# A nanobody against ribosomal protein eS24

The target is small ribosomal subunit protein eS24 from a Thermoprotei archaeon: MSSPKWTFEITKERENKLIGRKELLVLIKHVGMGTPARYEVRERIAKAFNIPIDLVYVRSLRTEYGKGESIAEVHIYNDPKRALAFEPEHIRIRNLPPEERKKVLEAKRRG

The starting nanobody, numbered sequentially rather than by an antibody scheme, is: DVQLVESGGGLVQPGGSLRLSCAASESIAGIIIMAWYRQGPGEQRELVAVILSGGTTNYADSVKGRFTISRDNAKNMVYLLMSNLRPEDTAVYYCNRPARKPWGQGTQVTVSS

Computed backbone of the complex, before any changes:
């Protein structure tokens, strides 16, 4: 298994008891390379917490121009049903790998 | 913030069992993820087990089938039941909420004949 080319640090976290999700701010350091894709961040967070990936969603990912750093807002649900209930479909689709996201979007367009 | 205190460690022979306890100073009912970690001599701290408030659990491959994590919201406790212990399980065990910086003092588990 190859070593990751970028690192991350969780800088803030809170429990959203009403929804049943953990909300993280994640600092991503990727000097000398482009911003990691949402699905890559999703996978790394799921692995770091040793939790199923269908509980983890990258809500937003914003790059700090000129620094080689990005800030991600990450949601972790306590249950897959809560994720489906509270994470908008377009966010869930954005969190898929590019090939899978393309297939889902093509399937939706065909009806 | 929630204070977490580990206890229940000790010296045990290979094949033995121990139950570790993590006492919380406040309600854990709203805490989404609770976890046990361990750090052996000269090693980096590793995640051992997680439990989510929805009931999902997961384990490191090295302990699957031998360790069981559980939580008791009424008592504000998280437990780690360790069975069939091996010398490789010797470590300081820590209870924490993932992504939280302060680590407690932990509880020492030593598996030796």
């Amino acid at each position: 298994m190859s070593s990751p080319k970028w690192t991350f640090e969780i800088t803030k976290e809170r429990e959203n008891k009403l929804i049943g999700r953990k909300e993280l701010l994640v600092l991503i350091k990727h000097v000398g390379m482009g911003t990691p894709a949402r699905y890559e961040v999703r996978e790394r967070i799921a692995k770091a917490f040793n939790i199923p990936i269908d509980l983890v969603y990258v809500r937003s990912l914003r790059t700090e121009y000129g620094k080689g750093e990005s800030i991600a807002e990450v949601h972790i649900y306590n249950d897959p049903k809560r994720a489906l209930a509270f994470e908008p479909e377009h966010i869930r689709i954005r969190n898929l790998p590019p090939e899978e996201r393309k297939k889902v979007l093509e399937a939706k367009r065909r009806g | 913030d929630v204070q977490l205190v580990e206890s229940g460690g000790g010296l045990v022979q290979p094949g033995g069992s121990l139950r570790l306890s993590c006492a919380a100073s406040e309600s854990i009912a709203g805490i989404i993820i609770m976890a046990w970690y361990r750090q052996g001599p000269g090693e980096q701290r590793e995640l051992v087990a997680v439990i989510l408030s929805g009931g999902t659990t997961n384990y490191a491959d090295s302990v699957k089938g031998r360790f069981t994590i559980s939580r008791d919201n009424a008592k504000n406790m998280v437990y780690l039941l360790m069975s069939n212990l091996r010398p490789e399980d010797t470590a300081v065990y820590y209870c924490n909420r993932p992504a939280r910086k302060p680590w407690g003092q932990g509880t020492q588990v030593t598996v030796s004949s």

All structures and binding changes here are computed predictions, and no measurement confirms them.

## CDR1 and CDR3

Real talk, are G30→S and R97→H bad news for binding? Yes, predicted binding suffers badly. In CDR1, S30 settles against target K17, which glycine only grazed. In CDR3, R97 forms a salt bridge with target E15, whereas the shorter, mostly uncharged histidine just brushes target E13. Losing that bridge is a plausible cause, though the two mutations are not separated. The starting design remains the parent, the best design so far, on which the next step builds.

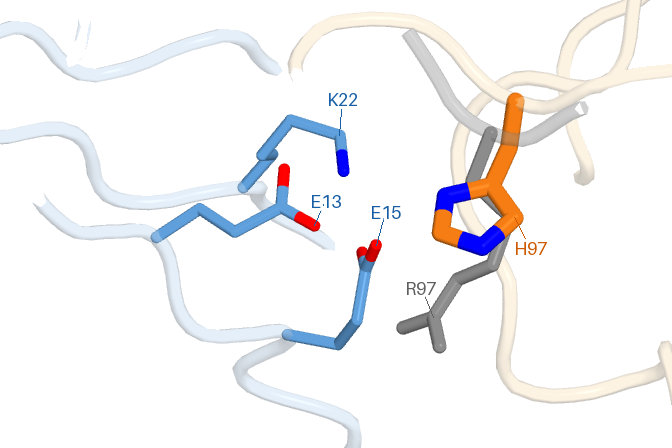
R97→H beside target E13, E15 and K22, with the old side chain in gray, the new one in orange and target residues in blue. Each close-up shows one of several predicted models, with close polar atoms joined by dashes; a bond that most other predictions lack is treated as absent in the text.

Does the variant with G30→A, I32→E, T56→E and R100→G hold on to the target more tightly? Seemingly not; its predicted grip loosens, and it docks differently. The parent's I32, in CDR1, nestles among target E15, G20, R21, K22 and N78. E32 instead lies by target L84, pairing with R92 but also approaching the like-charged E89. Binder A30 and E56 move to new surfaces, and G100 makes no lasting contact. A charge may be unwelcome in the original isoleucine site, but no single mutation can be blamed.

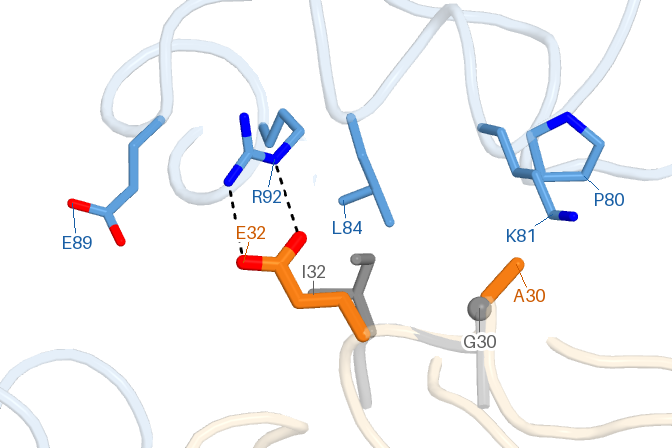
I32→E and G30→A near target P80, K81, L84, E89 and R92, with the old binder laid onto the new pose.

Is R100→K likely to strengthen binding? No, the prediction is about neutral. Lysine keeps this CDR3 position's salt bridge to target E13, though it loses arginine's close packing there. Either positive side chain seems to serve, and the parent keeps R100.

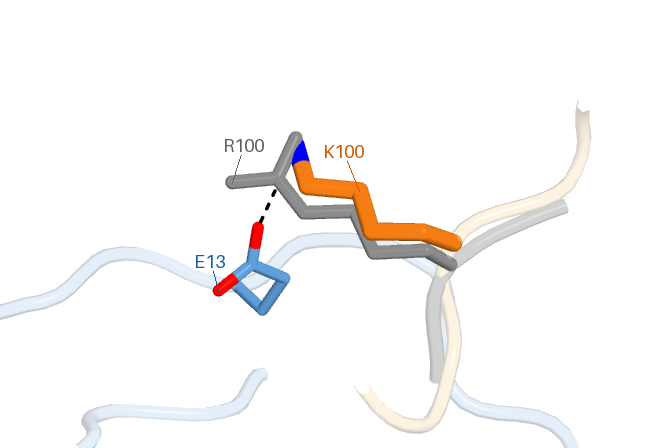
R100→K next to target E13.

## The loops around target N78 and F49

Could I32→F and L52→S give the binder a tighter hold? No, the predicted hold is far looser. The parent's I32 and its CDR2 residue L52 both rest against target N78. A bulky ring might crowd the first position while serine underfills the second, but the variant has no reliably modelled placement to check this against.

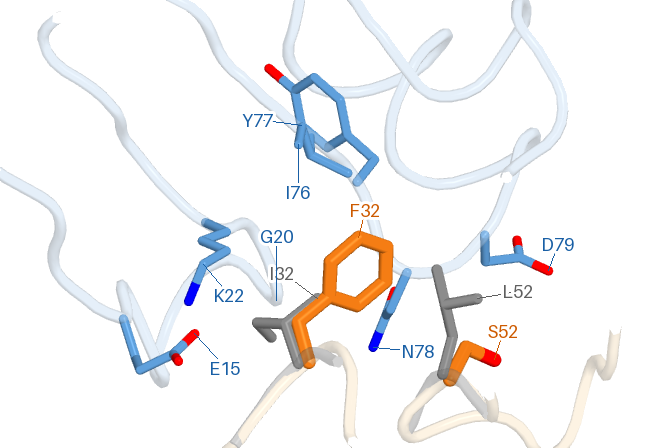
I32→F and L52→S near target E15, K22, I76 and N78, with the variant laid onto the earlier design's pose.

Would swapping the parent for the P98→G variant improve our hit? Yes, it is a predicted improvement. Proline in CDR3 leans on target F49, while glycine only skims F49 and I10. Binder A99 also leaves target I10, and binder V50 gains contact with target I51. These contacts hardly explain the gain; perhaps glycine's flexible backbone lets the loop settle more comfortably. This variant becomes the parent.

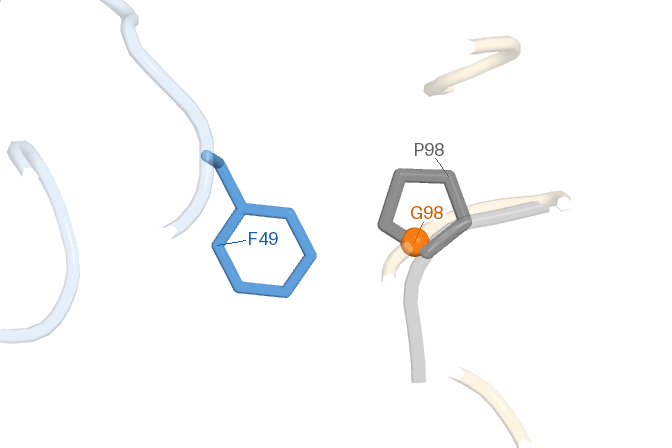
P98→G beside target F49.

Real talk, is I32→L bad news for binding? Yes, predicted binding drops sharply. Leucine keeps the backbone hydrogen bond to target E15 but trades contact with target G20 for I76 and Y77. Elsewhere, binder Y59 loses its backbone hydrogen bond to target N50. Leucine and isoleucine are equally large and similarly hydrophobic, so the site appears to read shape: isoleucine branches closer to the backbone.

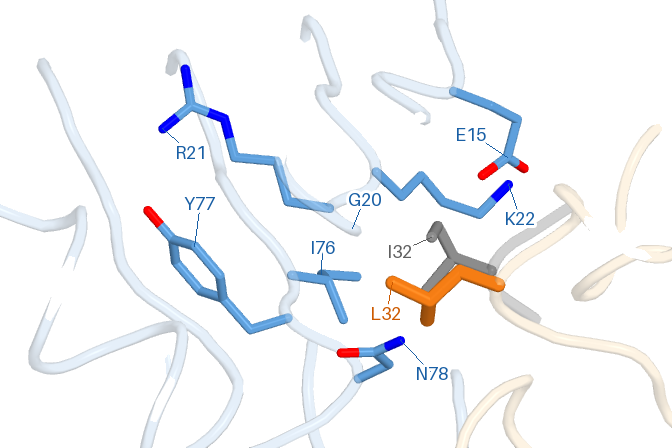
I32→L among target E15, G20, R21, K22, I76, Y77 and N78.

Does the variant with I31→V and A99→Q hold on more tightly? Seemingly not; its modelled grip stays similar. Position 31 in CDR1 only grazes target E15 with either side chain. In CDR3, Q99 reaches the backbone of target A48 and forms a hydrogen bond that alanine's methyl group cannot. That bond may merely replace one with water. The parent is unchanged.

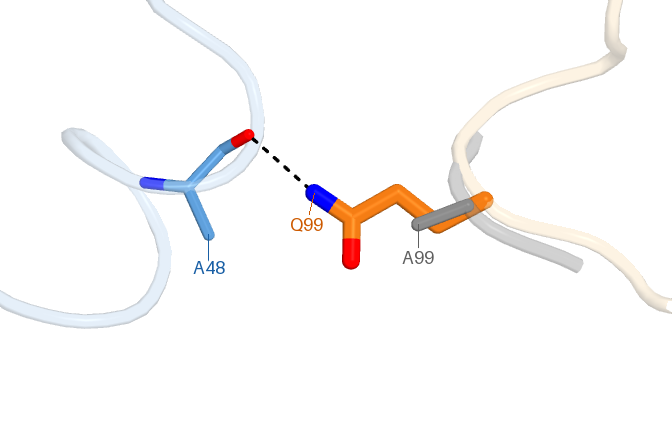
A99→Q beside target A48.

Are I32→T, V50→L, N58→H and G98→D likely to strengthen binding? No, they are predicted to weaken it greatly, and no trustworthy complex emerges. Threonine branches like isoleucine but is smaller and polar. In CDR2, the parent's V50 touches target N50 and I51, while its N58 hydrogen-bonds to both the side chain and backbone of N50, an arrangement histidine may not reproduce. D98 adds a charge near the hydrophobic target I10 and F49. Any of these could contribute.

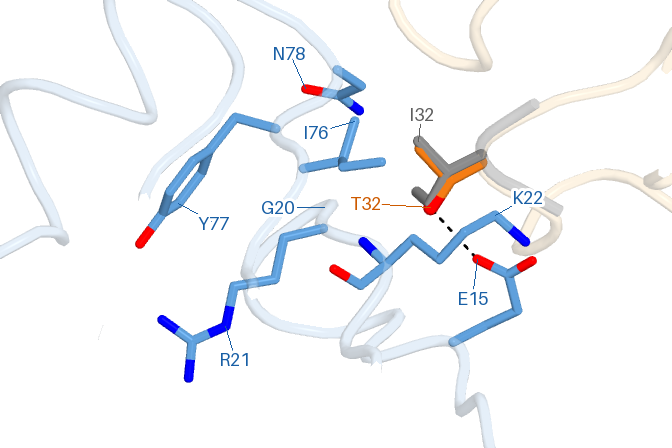
I32→T near target E15, G20, R21, K22, I76 and N78.

## CDR1 and CDR3 along target I10 to K22

Could G30→F with I32→L give a tighter hold? No, the computed hold is much looser. F30 lies against target K17, but L32 again gives up target G20 for I76 and Y77. Leucine alone already brings a large predicted loss, so this step says little about phenylalanine except that it offers no rescue.

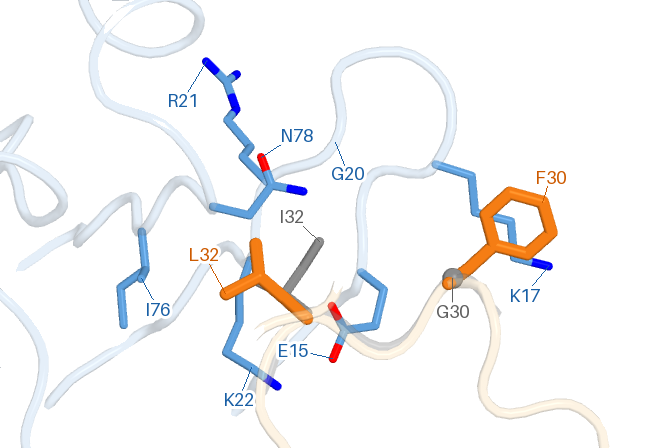
I32→L and G30→F near target E15, K17, G20, K22 and N78.

Would swapping the parent for the variant with I32→L and R100→F improve our hit? No, it is a predicted setback. L32 shifts as before. F100 abandons the salt bridge with target E13 for hydrophobic contact with target I10, and binder V50 loses target I51. The decline is milder than with leucine alone, hinting that position 100 can do without its charge.

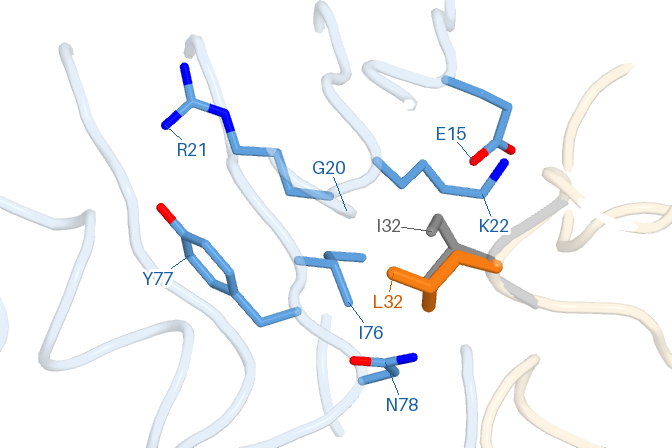
I32→L among target G20, R21, K22, I76, Y77 and N78.

## CDR2 and its neighboring loops

Real talk, is S53→Y bad news for binding? Yes, predicted binding suffers severely. The small S53 in CDR2 hydrogen-bonds to target N78. Tyrosine also has a hydroxyl, but carries it at the far end of a large ring. The variant cannot be placed with confidence, so crowding or loss of that bond is only an inference.

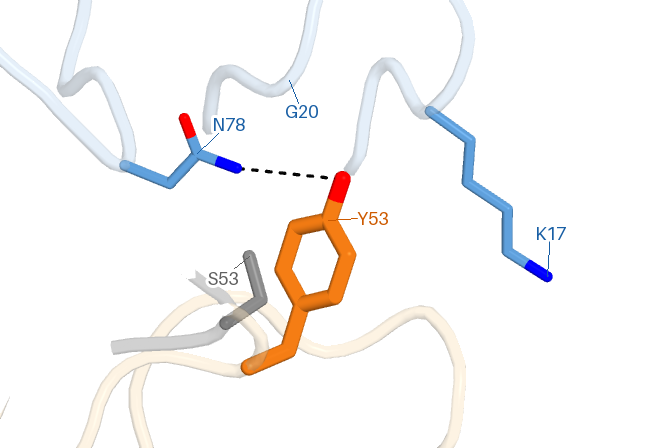
S53→Y near target K17, G20 and N78.

Does the variant with G54→N, T56→I, R97→T and G98→R hold on more tightly? Seemingly not; its predicted grip loosens greatly. In CDR2, N54 gains a hydrogen bond to the backbone of target N78, while I56 has no lasting partner. T97 keeps a backbone bond to target K22 but loses the salt bridges that this parent's R97 makes with target E13 and E15. Binder R98 and A99 now contact E13, yet R100 loses its own bridge there. The missing charge pairs plausibly outweigh the additions.

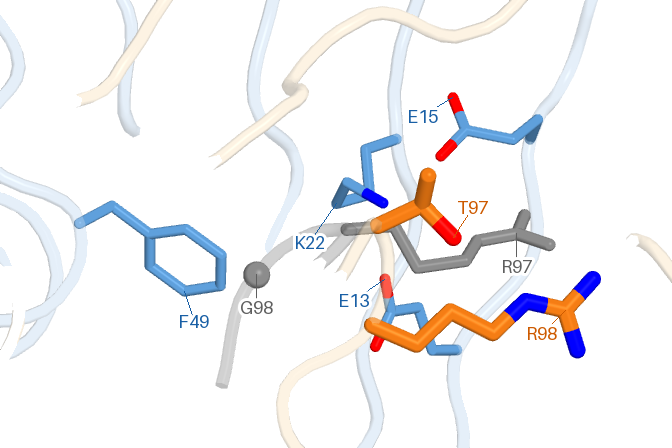
R97→T and G98→R near target E13, E15, K22 and F49.

Are G30→Y, I31→V, G54→N and A99→Q likely to strengthen binding? Yes, the prediction improves. Y30 lies across target E15 and K17, where an aromatic ring can cover the carbon stretches of long charged side chains. N54 again bonds to the backbone of target N78. V31 and Q99 touch the target only lightly and were neutral as a pair, which points toward Y30 or N54 without isolating either. All four mutations pass into the new parent.

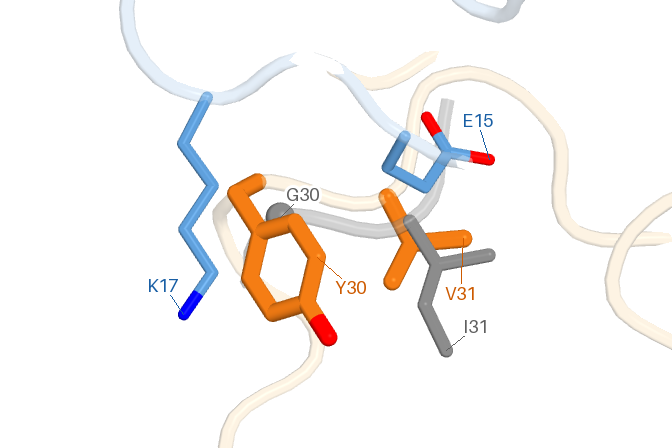
G30→Y and I31→V beside target E15 and K17.

Could Y30→K, L52→A, S53→R and R97→K give a tighter hold? No, the predicted hold is far looser, with no dependable docking. K30 would put a positive charge near target K17. A52 shrinks one partner of target N78 while R53 greatly enlarges another. K97 keeps its charge but may not match arginine's reach toward target E15. Their separate effects are unknown.

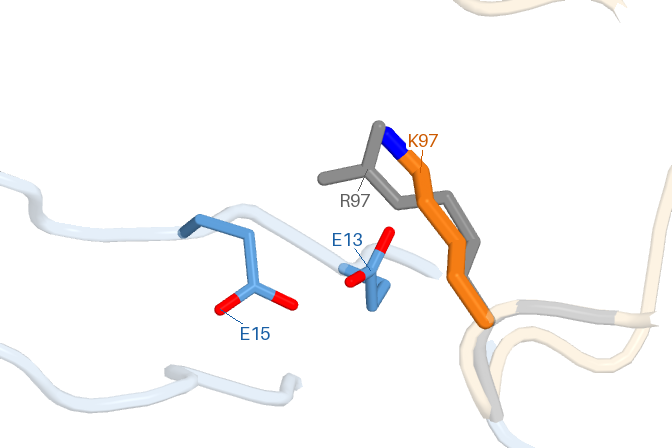
R97→K near target E13 and E15, with the variant laid onto the earlier design's pose.

Would swapping the parent for the variant with Y59→V and R100→G improve our hit? Yes, an improvement is predicted. Position 59 in CDR2 bonds to target N50 through its backbone, so valine preserves that link. G100 gives up the salt bridge to target E13, while binder Q99 moves against E13 and binder I32 gains target I76. The interface may settle more snugly, though neither mutation is tested alone. Both are carried forward.

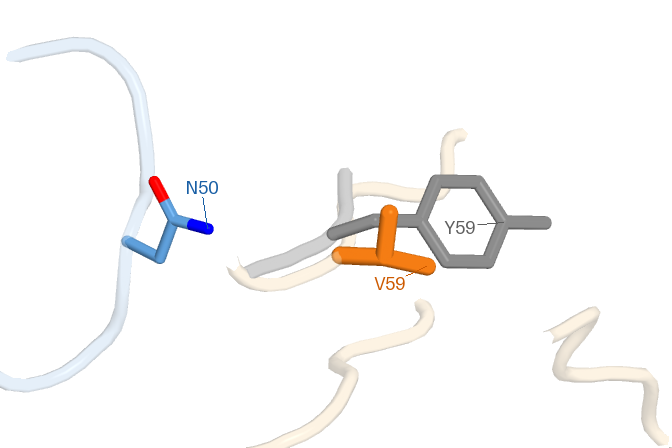
Y59→V beside target N50.

Real talk, are Y30→G, L52→F, N54→G and G98→P bad news for binding? Yes, predicted binding falls steeply, and the binder's placement is uncertain. Three mutations restore starting residues, removing the ring against target E15 and K17, the N54 bond to target N78 and the flexibility at position 98. F52 adds bulk beside N78. Both the reversions and crowding could matter, and the parent stays.

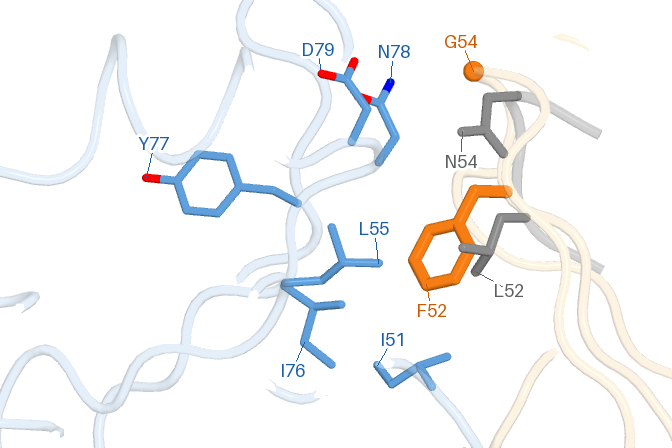
L52→F and N54→G near target I51, L55, I76, Y77, N78 and D79.

## What the target wants from a binder

The best design carries G30→Y, I31→V, G54→N, Y59→V, P98→G, A99→Q and R100→G. It has a confidently modelled interface and is predicted to bind far better than the start: DVQLVESGGGLVQPGGSLRLSCAASESIAYVIIMAWYRQGPGEQRELVAVILSNGTTNVADSVKGRFTISRDNAKNMVYLLMSNLRPEDTAVYYCNRGQGKPWGQGTQVTVSS

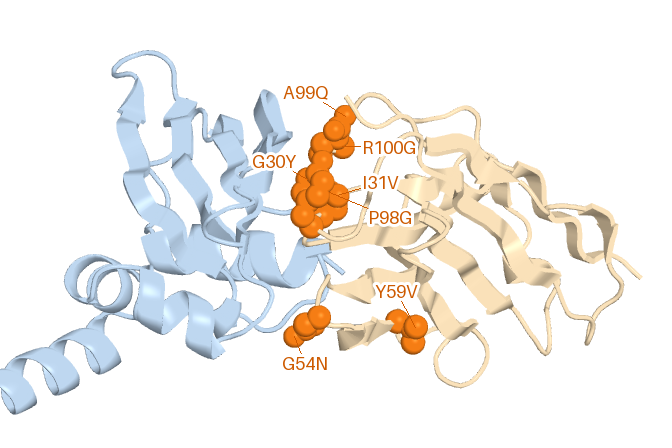
The final complex, with the target in pale blue, the binder in pale orange and side chains that differ from the start as orange spheres.

In CDR1, the predictions favor isoleucine at binder position 32, fitted against target G20, R21, K22, I76 and N78. Every variant replacing it fares worse, even with leucine as the only change. Binder I33 supplies hydrophobic contact with target F49 and I76, though it is never varied. Y30 over target E15 and K17 belongs to a favorable combination.

In CDR2, they favor a small hydrogen-bonding S53 at target N78, flanked by L52 and N54. Around target N50, the best design keeps binder V50, N58 and framework L47, along with the backbone bond from position 59.

In CDR3, they favor a flexible glycine at 98 and arginine at 97, facing the acidic target E13 and E15. The evidence for R97 comes only from combined mutations, and the salt bridge from position 100 appears dispensable. Above all, the predictions advise against reshaping I32, adding bulk at S53 or giving up R97.